User: The target is DNA-directed RNA polymerase III subunit rpc9 from Dictyostelium discoideum: MKIIKKDKEEIITNFEVLQLLKHKRRIEEQVLLNEFVNNVIRYLETTPASKQTIESVKECKKSVTKLADTSGCKILTGEMLQILNIAPSSEVEVHLVIEDCEDRIDAKEVLKEIKNSLGEEAVIRDEDNL
The starting antibody Fv is: VH: QVQLQESGPGLVKPSETLSLTCTVSGFSIRYQYLHWVRQAPGKGLEWLGVIDAEGNADYNTPFTSRLTISVDTSKNQFSLKLSSVTAADTAVYYCARKKGPGKIHWGQGTLVTVSS VL: EIVLTQSPDFQSVTPKEKVTITCRASQSIGTNLHWYQQKPDQSPKLLIKHASTLESGIPSRFSGSGSGTDFTLTINSLEAEDAATYYCQQSLGRRLTFGQGTKLEIK

Computed backbone of the complex, before any changes:
């Protein structure tokens, strides 16, 4: 989901969406909207977003960007978004979110940085939900 | 095969602008940082700067007023312009990219002589 | 800005002897320090990556050590083919930084 903050268009993570929706002021007369918001929250609570914090997201962005810069490549904004939303738990998943990953960055090192920042439990959800 | 190849004039007059182009093949320029490095005769390696495919550049401090690096993604090329050259700018100029933290893929290098 | 300072600038060495070259970084770079060998009219060749990891195909007489700001390249039994200029290089982040070089000659 894409949410525009203030007067600027910004791409935000599922974690940021979850935080905004949980703190959203409800208007009781908007029954259908309130049900939709509740369903989105319920879905997001099943994703890695539910186990993230402002600190863990910030650390993940910093450490993966530093690894990529040191490796000689730029992680694209959409790739970073997918890393945070999916929290890859295997090298295969890292290859799926980073285009041409084998020519850009060591997937094992990316996975290590994801686990160190987002935590071990945040990266295992895909296997549990399949 | 990854290749980087420098091209441009081998002789430049003092006070003029040195202009070089690097043509890249074998990898996507879209995701890569691209570097210029030079080496004066008998001297060490000197990093000049880096650019990404969006045109964001970062320059070595002594060169910030004279150096411009640019990129043309449609041609898989990036370029260097160094203004107000002197004899001290005579060097072999390399384009390069990193392949991982410790590996640098170098171009063949091109000698540019600054002489009147 | 990170500055790498090598020592010595020049060294003349007898074959079979041990050679030590040092590199000091102006601020901590962890183990993001790499060693290159350059022979005349050639591009630099990677010897040691990540301070201490020997690159594939490099003879075992080469070794590296250190972390933070102080790094050492060692050639345990110098051979004639090792006459070259040696550079330390750091690439933490987007930039590249090179030491000024150390030239080794054979007596």
């Amino acid at each position: 989901m894409k949410i525009i903050k203030k007067d600027k268009e910004e791409i935000i993570t599922n974690f940021e969406v979850l935080q905004l929706l949980k703190h959203k002021r409800r208007i009781e007369e908007q029954v259908l909207l309130n049900e939709f918001v509740n369903n989105v929250i319920r879905y997001l609570e099943t994703t890695p977003a539910s186990k993230q914090t402002i600190e863990s997201v910030k650390e993940c962005k910093k450490s993966v960007t530093k690894l990529a810069d040191t490796s000689g490549c730029k992680i694209l904004t959409g790739e970073m978004l997918q890393i945070l939303n999916i929290a890859p738990s295997s090298e295969v998943e890292v290859h799926l979110v980073i285009e041409d990953c084998e020519d850009r960055i060591d997937a094992k090192e990316v996975l290590k940085e994801i686990k160190n920042s987002l935590g071990e439990e945040a990266v295992i959800r895909d296997e549990d939900n399949l | 095969q990854v290749q980087l190849q420098e091209s441009g004039p081998g002789l430049v007059k003092p006070s003029e602008t040195l202009s070089l182009t690097c043509t890249v093949s074998g990898f996507s320029i879209r995701y890569q940082y691209l570097h210029w490095v030079r080496q004066a005769p008998g001297k060490g390696l000197e990093w000049l700067g880096v650019i990404d495919a969006e045109g964001n550049a970062d320059y070595n401090t002594p060169f910030t007023s004279r150096l411009t690096i640019s990129v043309d993604t449609s041609k898989n090329q990036f370029s260097l312009k160094l203004s107000s050259v002197t004899a001290a700018d005579t060097a072999v100029y390399y384009c390069a990219r990193k392949k991982g933290p410790g590996k640098i893929h170098w171009g063949q290098g091109t000698l540019v002589t600054v002489s009147s | 800005e990170i500055v790498l300072t090598q020592s010595p600038d020049f060294q003349s060495v007898t074959p079979k002897e041990k050679v030590t070259i040092t590199c000091r970084a102006s601020q901590s770079i962890g183990t993001n320090l790499h060693w290159y060998q350059q022979k005349p009219d050639q591009s630099p060749k990677l010897l040691i990556k990540h301070a201490s990891t020997l690159e594939s195909g490099i003879p075992s007489r080469f070794s590296g050590s250190g972390s933070g700001t102080d790094f050492t390249l060692t050639i345990n039994s110098l051979e004639a083919e090792d006459a070259a200029t040696y550079y330390c290089q750091q690439s933490l982040g987007r930039r590249l930084t090179f030491g000024q070089g150390t030239k080794l000659e054979i007596k």
Where do they meet?

Advisor: Mainly at target residues D69 to L76 and E99 to R104, with VH making most contacts. Nothing here is measured: structures and binding outcomes alike are computed predictions. Numbering is sequential along each chain. Binder residues carry VH or VL, and unprefixed ones are the target's.

User: VH K99 grazes S71 and D103. What is the net effect of VH K99Q?

Advisor: A predicted loss in binding, so the start remains the running best. Glutamine finds no lasting contact. The positive charge may matter near acidic D103.

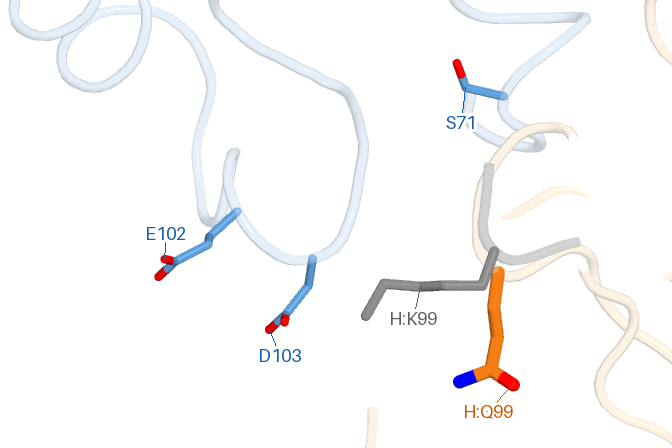
VH K99Q near S71, E102 and D103, with the old side chain gray, the new orange and target residues blue. Here and below, any dashes link polar atoms that lie close in one sampled model; the text counts only contacts that most of the models share.

User: VH Q32 brushes G72, C73, D103 and R104, while VH E54 salt-bridges K74. What is expected of VH Q32F with VH E54D?

Advisor: Probably improved binding, and this mutant becomes the running best. Phenylalanine nestles against C73, D103 and R104, and aspartate keeps the K74 bridge, though VH R30 loses its bridge to E99. Fuller packing may explain the gain, but neither mutation is tested alone.

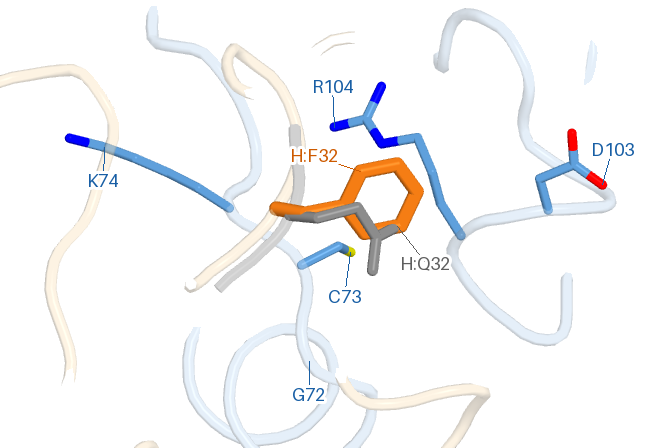
VH Q32F beside C73, D103 and R104.

User: VH G100 shares a backbone hydrogen bond with S71. Does VH G100F leave binding unchanged?

Advisor: Yes, roughly, as modelled, so it is not kept. The ring lies along D103 to D106, perhaps only offsetting the lost S71 bond and VH P101's lost contact with T70.

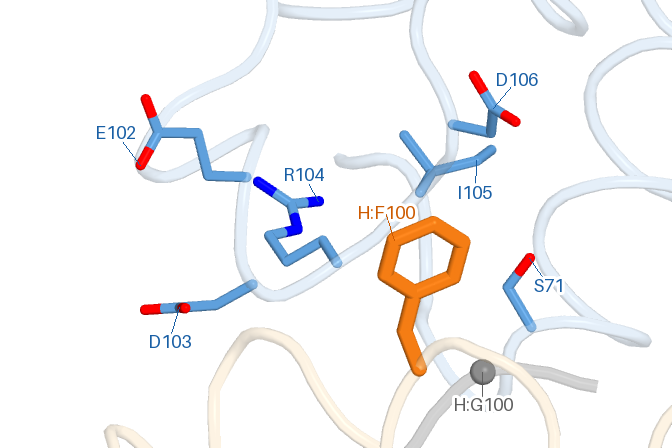
VH G100F with S71 and E102 to D106.

User: VH P101 rests against T70. Is VH P101T bad news?

Advisor: No, the prediction is neutral, and proline stays. Threonine also meets T70, which may suffice even though VH G100 loses its S71 bond.

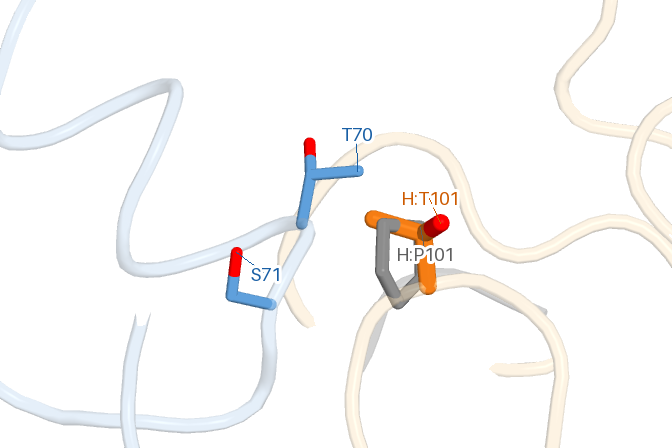
VH P101T beside T70 and S71.

User: VH Y33 contacts D69 and G72 to K74, hydrogen-bonding to D69 and, backbone to backbone, G72. What is the net effect of VH Y33I?

Advisor: No net effect is predicted, so tyrosine stays. Isoleucine retains the backbone bond and touches G72 and C73. A new salt bridge from VL R94 to D69 may compensate for the missing ring.

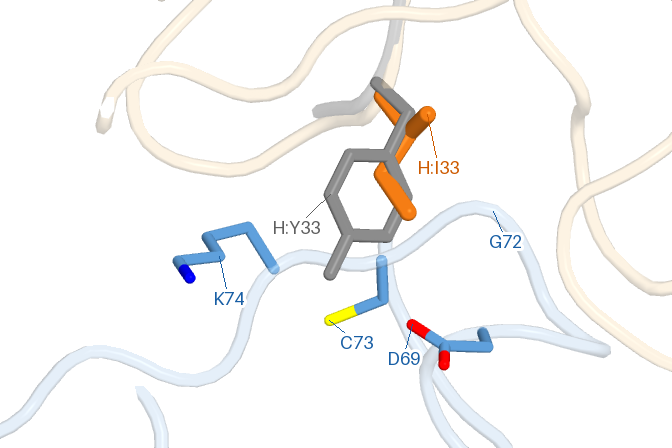
VH Y33I with D69, G72, C73 and K74.

User: VH Y31 pairs backbones with K74, lies against L76, E99 and R104, and hydrogen-bonds to E99. What should VH Y31S do?

Advisor: Probably leave binding unchanged, and it is set aside. Serine preserves the K74 bond and R104 contact, suggesting the ring is dispensable.

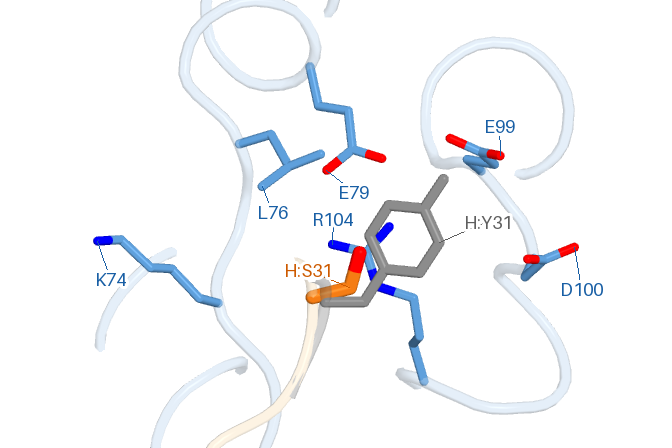
VH Y31S near K74, L76, E99 and R104.

User: VH Y31R replaces that same tyrosine, and VL N32T alters a residue that skims T70. Together, do they leave binding unchanged?

Advisor: Yes, computed binding is similar, and neither is kept. Arginine retains the K74 bond and salt-bridges E99 and D100, but repulsion from nearby R104 may cancel the benefit. VL T32 has no stable contact.

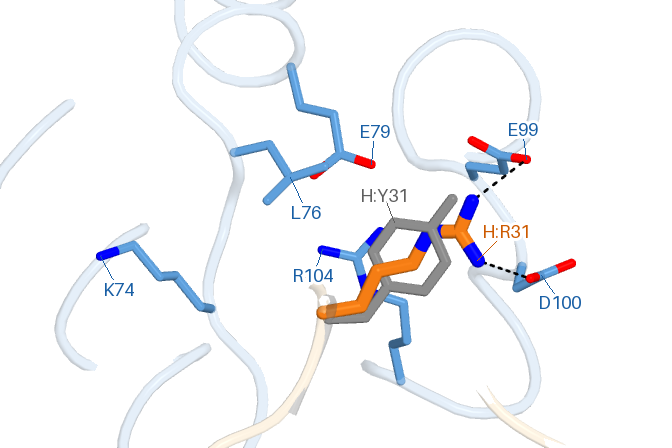
VH Y31R near K74, E99, D100 and R104.

User: VH K103 has no lasting target contact. Is VH K103G bad news?

Advisor: No, predicted binding rises slightly, making this the running best. Glycine makes no lasting contact either, while VH P101 now meets S71 and VH G100 loses its bond there. The loop may settle differently, but direct contacts don't explain the gain.

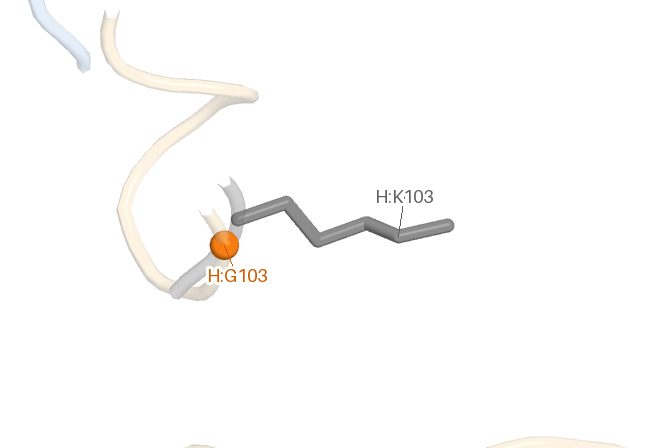
VH K103G, with no target residue close enough to draw.

User: VH N56 only just reaches K74. What is the net effect of VH N56D?

Advisor: None is predicted, so asparagine stays. Aspartate forms no steady contact, perhaps because VH D52 and VH D54 already engage K74.

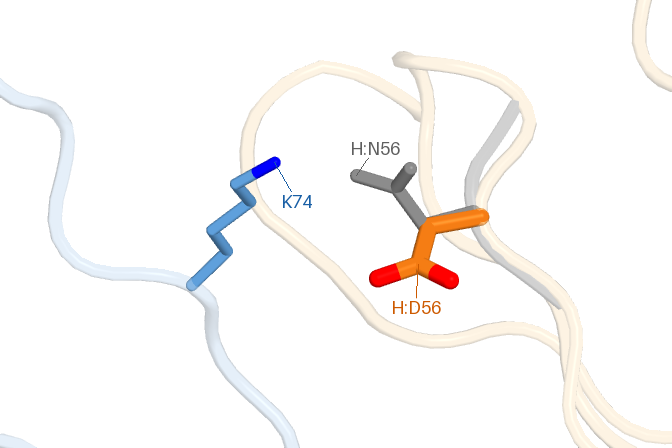
VH N56D near K74.

User: VH F32 leans on C73 and R104, and VH Y33 spans D69 and G72 to K74. What is expected of VH F32Y with VH Y33R?

Advisor: Probably diminished binding, so both are dropped. Tyrosine hydrogen-bonds to the D103 backbone but loses the C73 packing. Arginine salt-bridges D69 yet puts positive charge beside K74. Either mutation could be responsible.

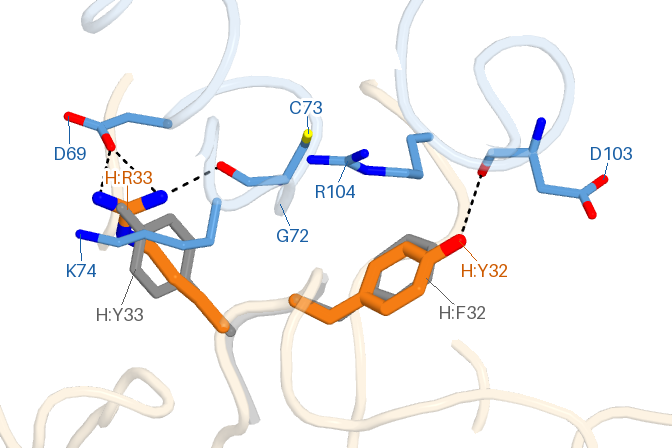
VH F32Y and VH Y33R with D69, C73, K74, D103 and R104.

User: VH N56 grazes K74, and VL S91 grazes T70. Does VH N56D with VL S91N leave binding unchanged?

Advisor: Yes, about the same in the prediction, and neither is kept. Aspartate again finds no partner and asparagine scarcely reaches T70, so they seem to add little.

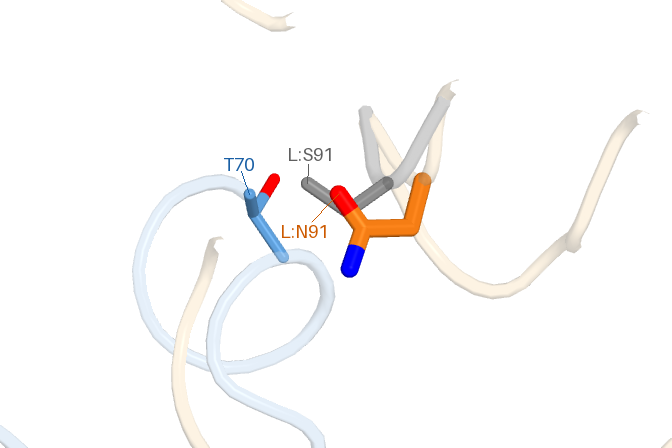
VL S91N beside T70.

User: VH Y31 still bonds to the K74 backbone and covers L76, E99 and R104. Is VH Y31A bad news?

Advisor: Yes, predicted binding suffers, so tyrosine stays. Alanine keeps the same contacts serine does, so losing the ring is an incomplete explanation. The cost may be indirect: VH Y33 and VH D52 stop packing against K74, and VH K98 loses its D69 bond, although new bonds to D103 appear.

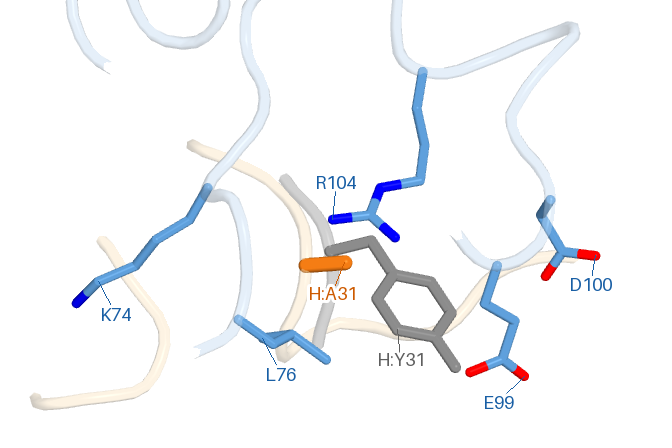
VH Y31A near K74, L76, E99 and R104.

User: VH G100 now only brushes T70 and S71. What is the net effect of VH G100R?

Advisor: A slight predicted gain, giving a new running best. Arginine stretches along D103 to D106, as phenylalanine does, and also hydrogen-bonds to the E102 backbone. That bond and a positive charge may suit this largely acidic stretch.

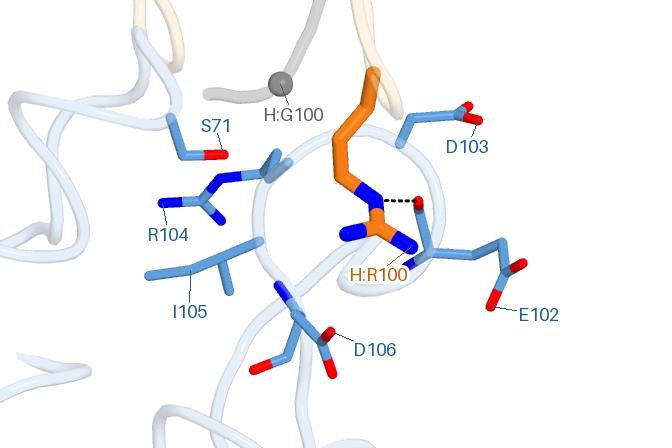
VH G100R with S71 and E102 to D106.

User: VL S91 lightly touches T70. What should VL S91L do?

Advisor: Probably diminish binding, so serine stays. Leucine gains no grip on T70, while VH contacts with C73, K74 and D69 are lost. Since asparagine is tolerated, leucine's greater hydrophobic bulk may disturb the fit.

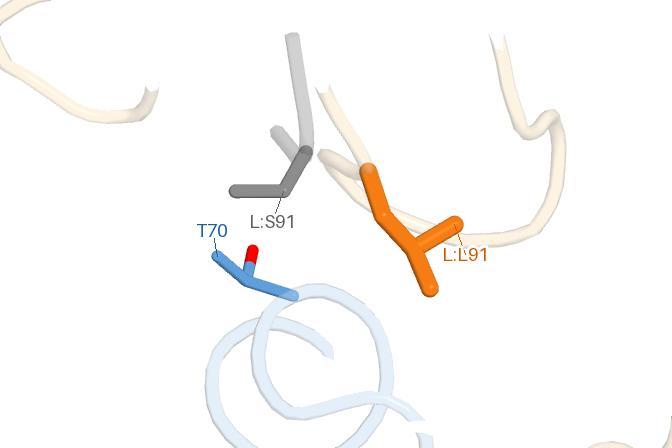
VL S91L beside T70.

User: Does VL S91T, at that same marginal T70 contact, leave binding unchanged?

Advisor: Yes, as modelled, and it is not kept. Threonine also just skims T70 and may be small enough to fit. VH R30 gains contact with L76 and VL R94 salt-bridges D69, without evident benefit.

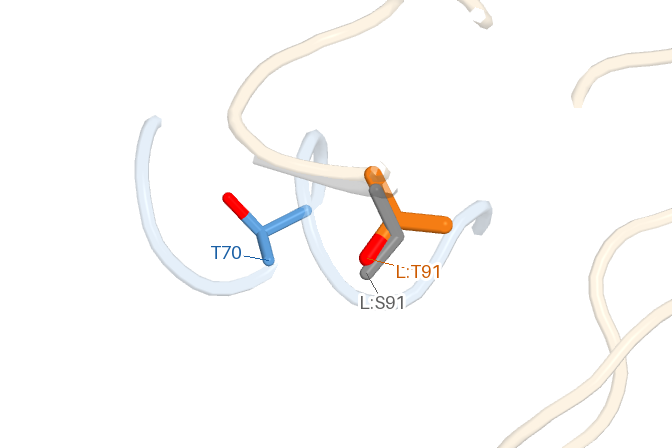
VL S91T beside T70.

User: VH K98 hydrogen-bonds to the D69 and T70 backbones and sits against G72. Is VH K98V bad news?

Advisor: No, it is predicted to be neutral, and lysine stays. Valine keeps only the G72 contact, suggesting those bonds bring little net benefit.

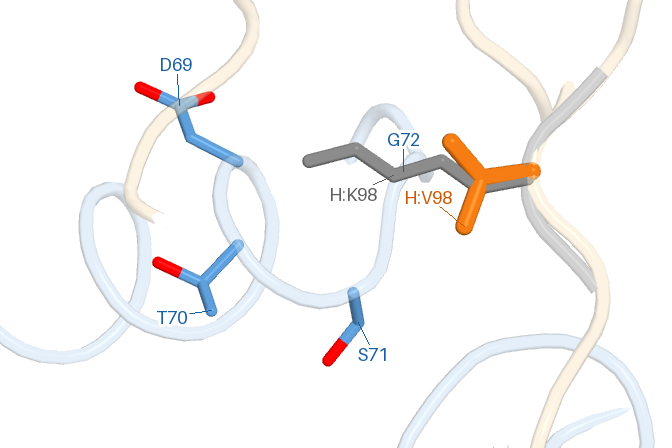
VH K98V with D69 to G72.

User: What is the net effect of VH K98H, replacing the same lysine at D69, T70 and G72?

Advisor: A slight predicted loss, so it is dropped. Histidine meets S71 and G72. Valine lacks the lysine's bonds too, so the cost may lie elsewhere: VL G93 loses its T70 bond, and VH R100 leaves R104 while gaining a salt bridge to D106.

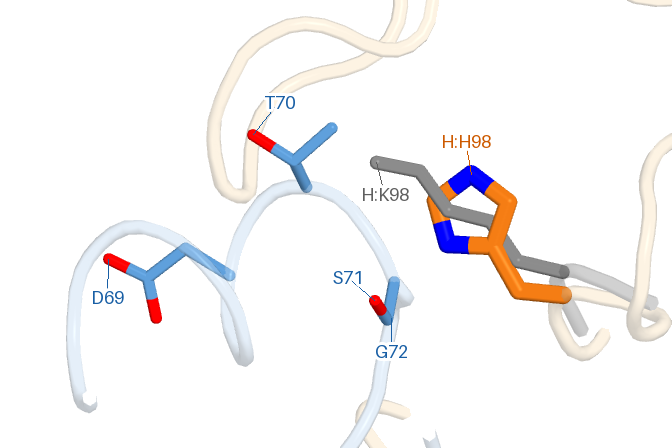
VH K98H with D69 to G72.

User: VL N32 makes glancing contact with T70. What is expected of VL N32L?

Advisor: Probably unchanged binding, so asparagine stays. Leucine settles against T70, but this contact seems too peripheral to matter.

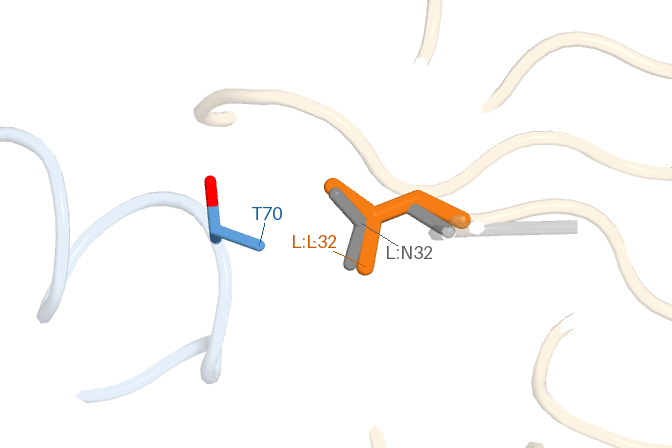
VL N32L beside T70.

User: Which design is best overall?

Advisor: The one carrying VH Q32F, VH E54D, VH G100R and VH K103G, predicted to bind far better than the start: VH: QVQLQESGPGLVKPSETLSLTCTVSGFSIRYFYLHWVRQAPGKGLEWLGVIDADGNADYNTPFTSRLTISVDTSKNQFSLKLSSVTAADTAVYYCARKKRPGGIHWGQGTLVTVSS VL: EIVLTQSPDFQSVTPKEKVTITCRASQSIGTNLHWYQQKPDQSPKLLIKHASTLESGIPSRFSGSGSGTDFTLTINSLEAEDAATYYCQQSLGRRLTFGQGTKLEIK

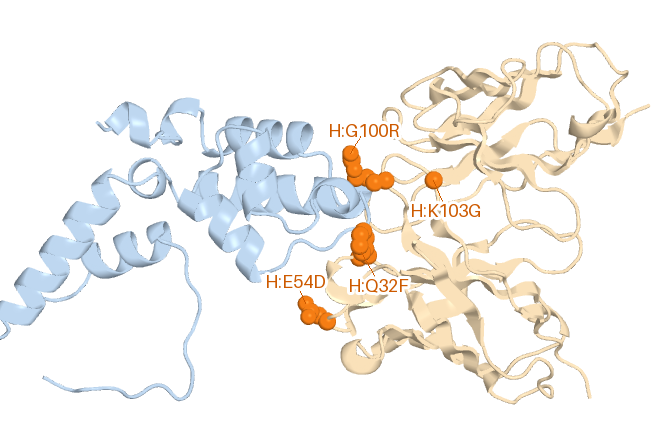
The final complex, target pale blue and binder pale orange, with side chains that differ from the start as orange spheres.

User: What does this target want from a binder?

Advisor: The predictions favor backbone hydrogen bonds from VH positions 31 and 33 to K74 and G72, with VH F32 between them against C73, D103 and R104. Acidic VH D52 and VH D54 hold the K74 side chain, though the benefits of VH F32 and VH D54 are not separated. Tyrosine suits VH 31 and VH 33, but serine and isoleucine, respectively, do about as well. Slight gains come from arginine at VH 100, along E102 to D106, and glycine at VH 103.

They also favor keeping lysine at VH 99 and a small polar residue at VL 91, and avoiding alanine at VH 31, histidine at VH 98, leucine at VL 91 and the pairing of VH Y32 with VH R33.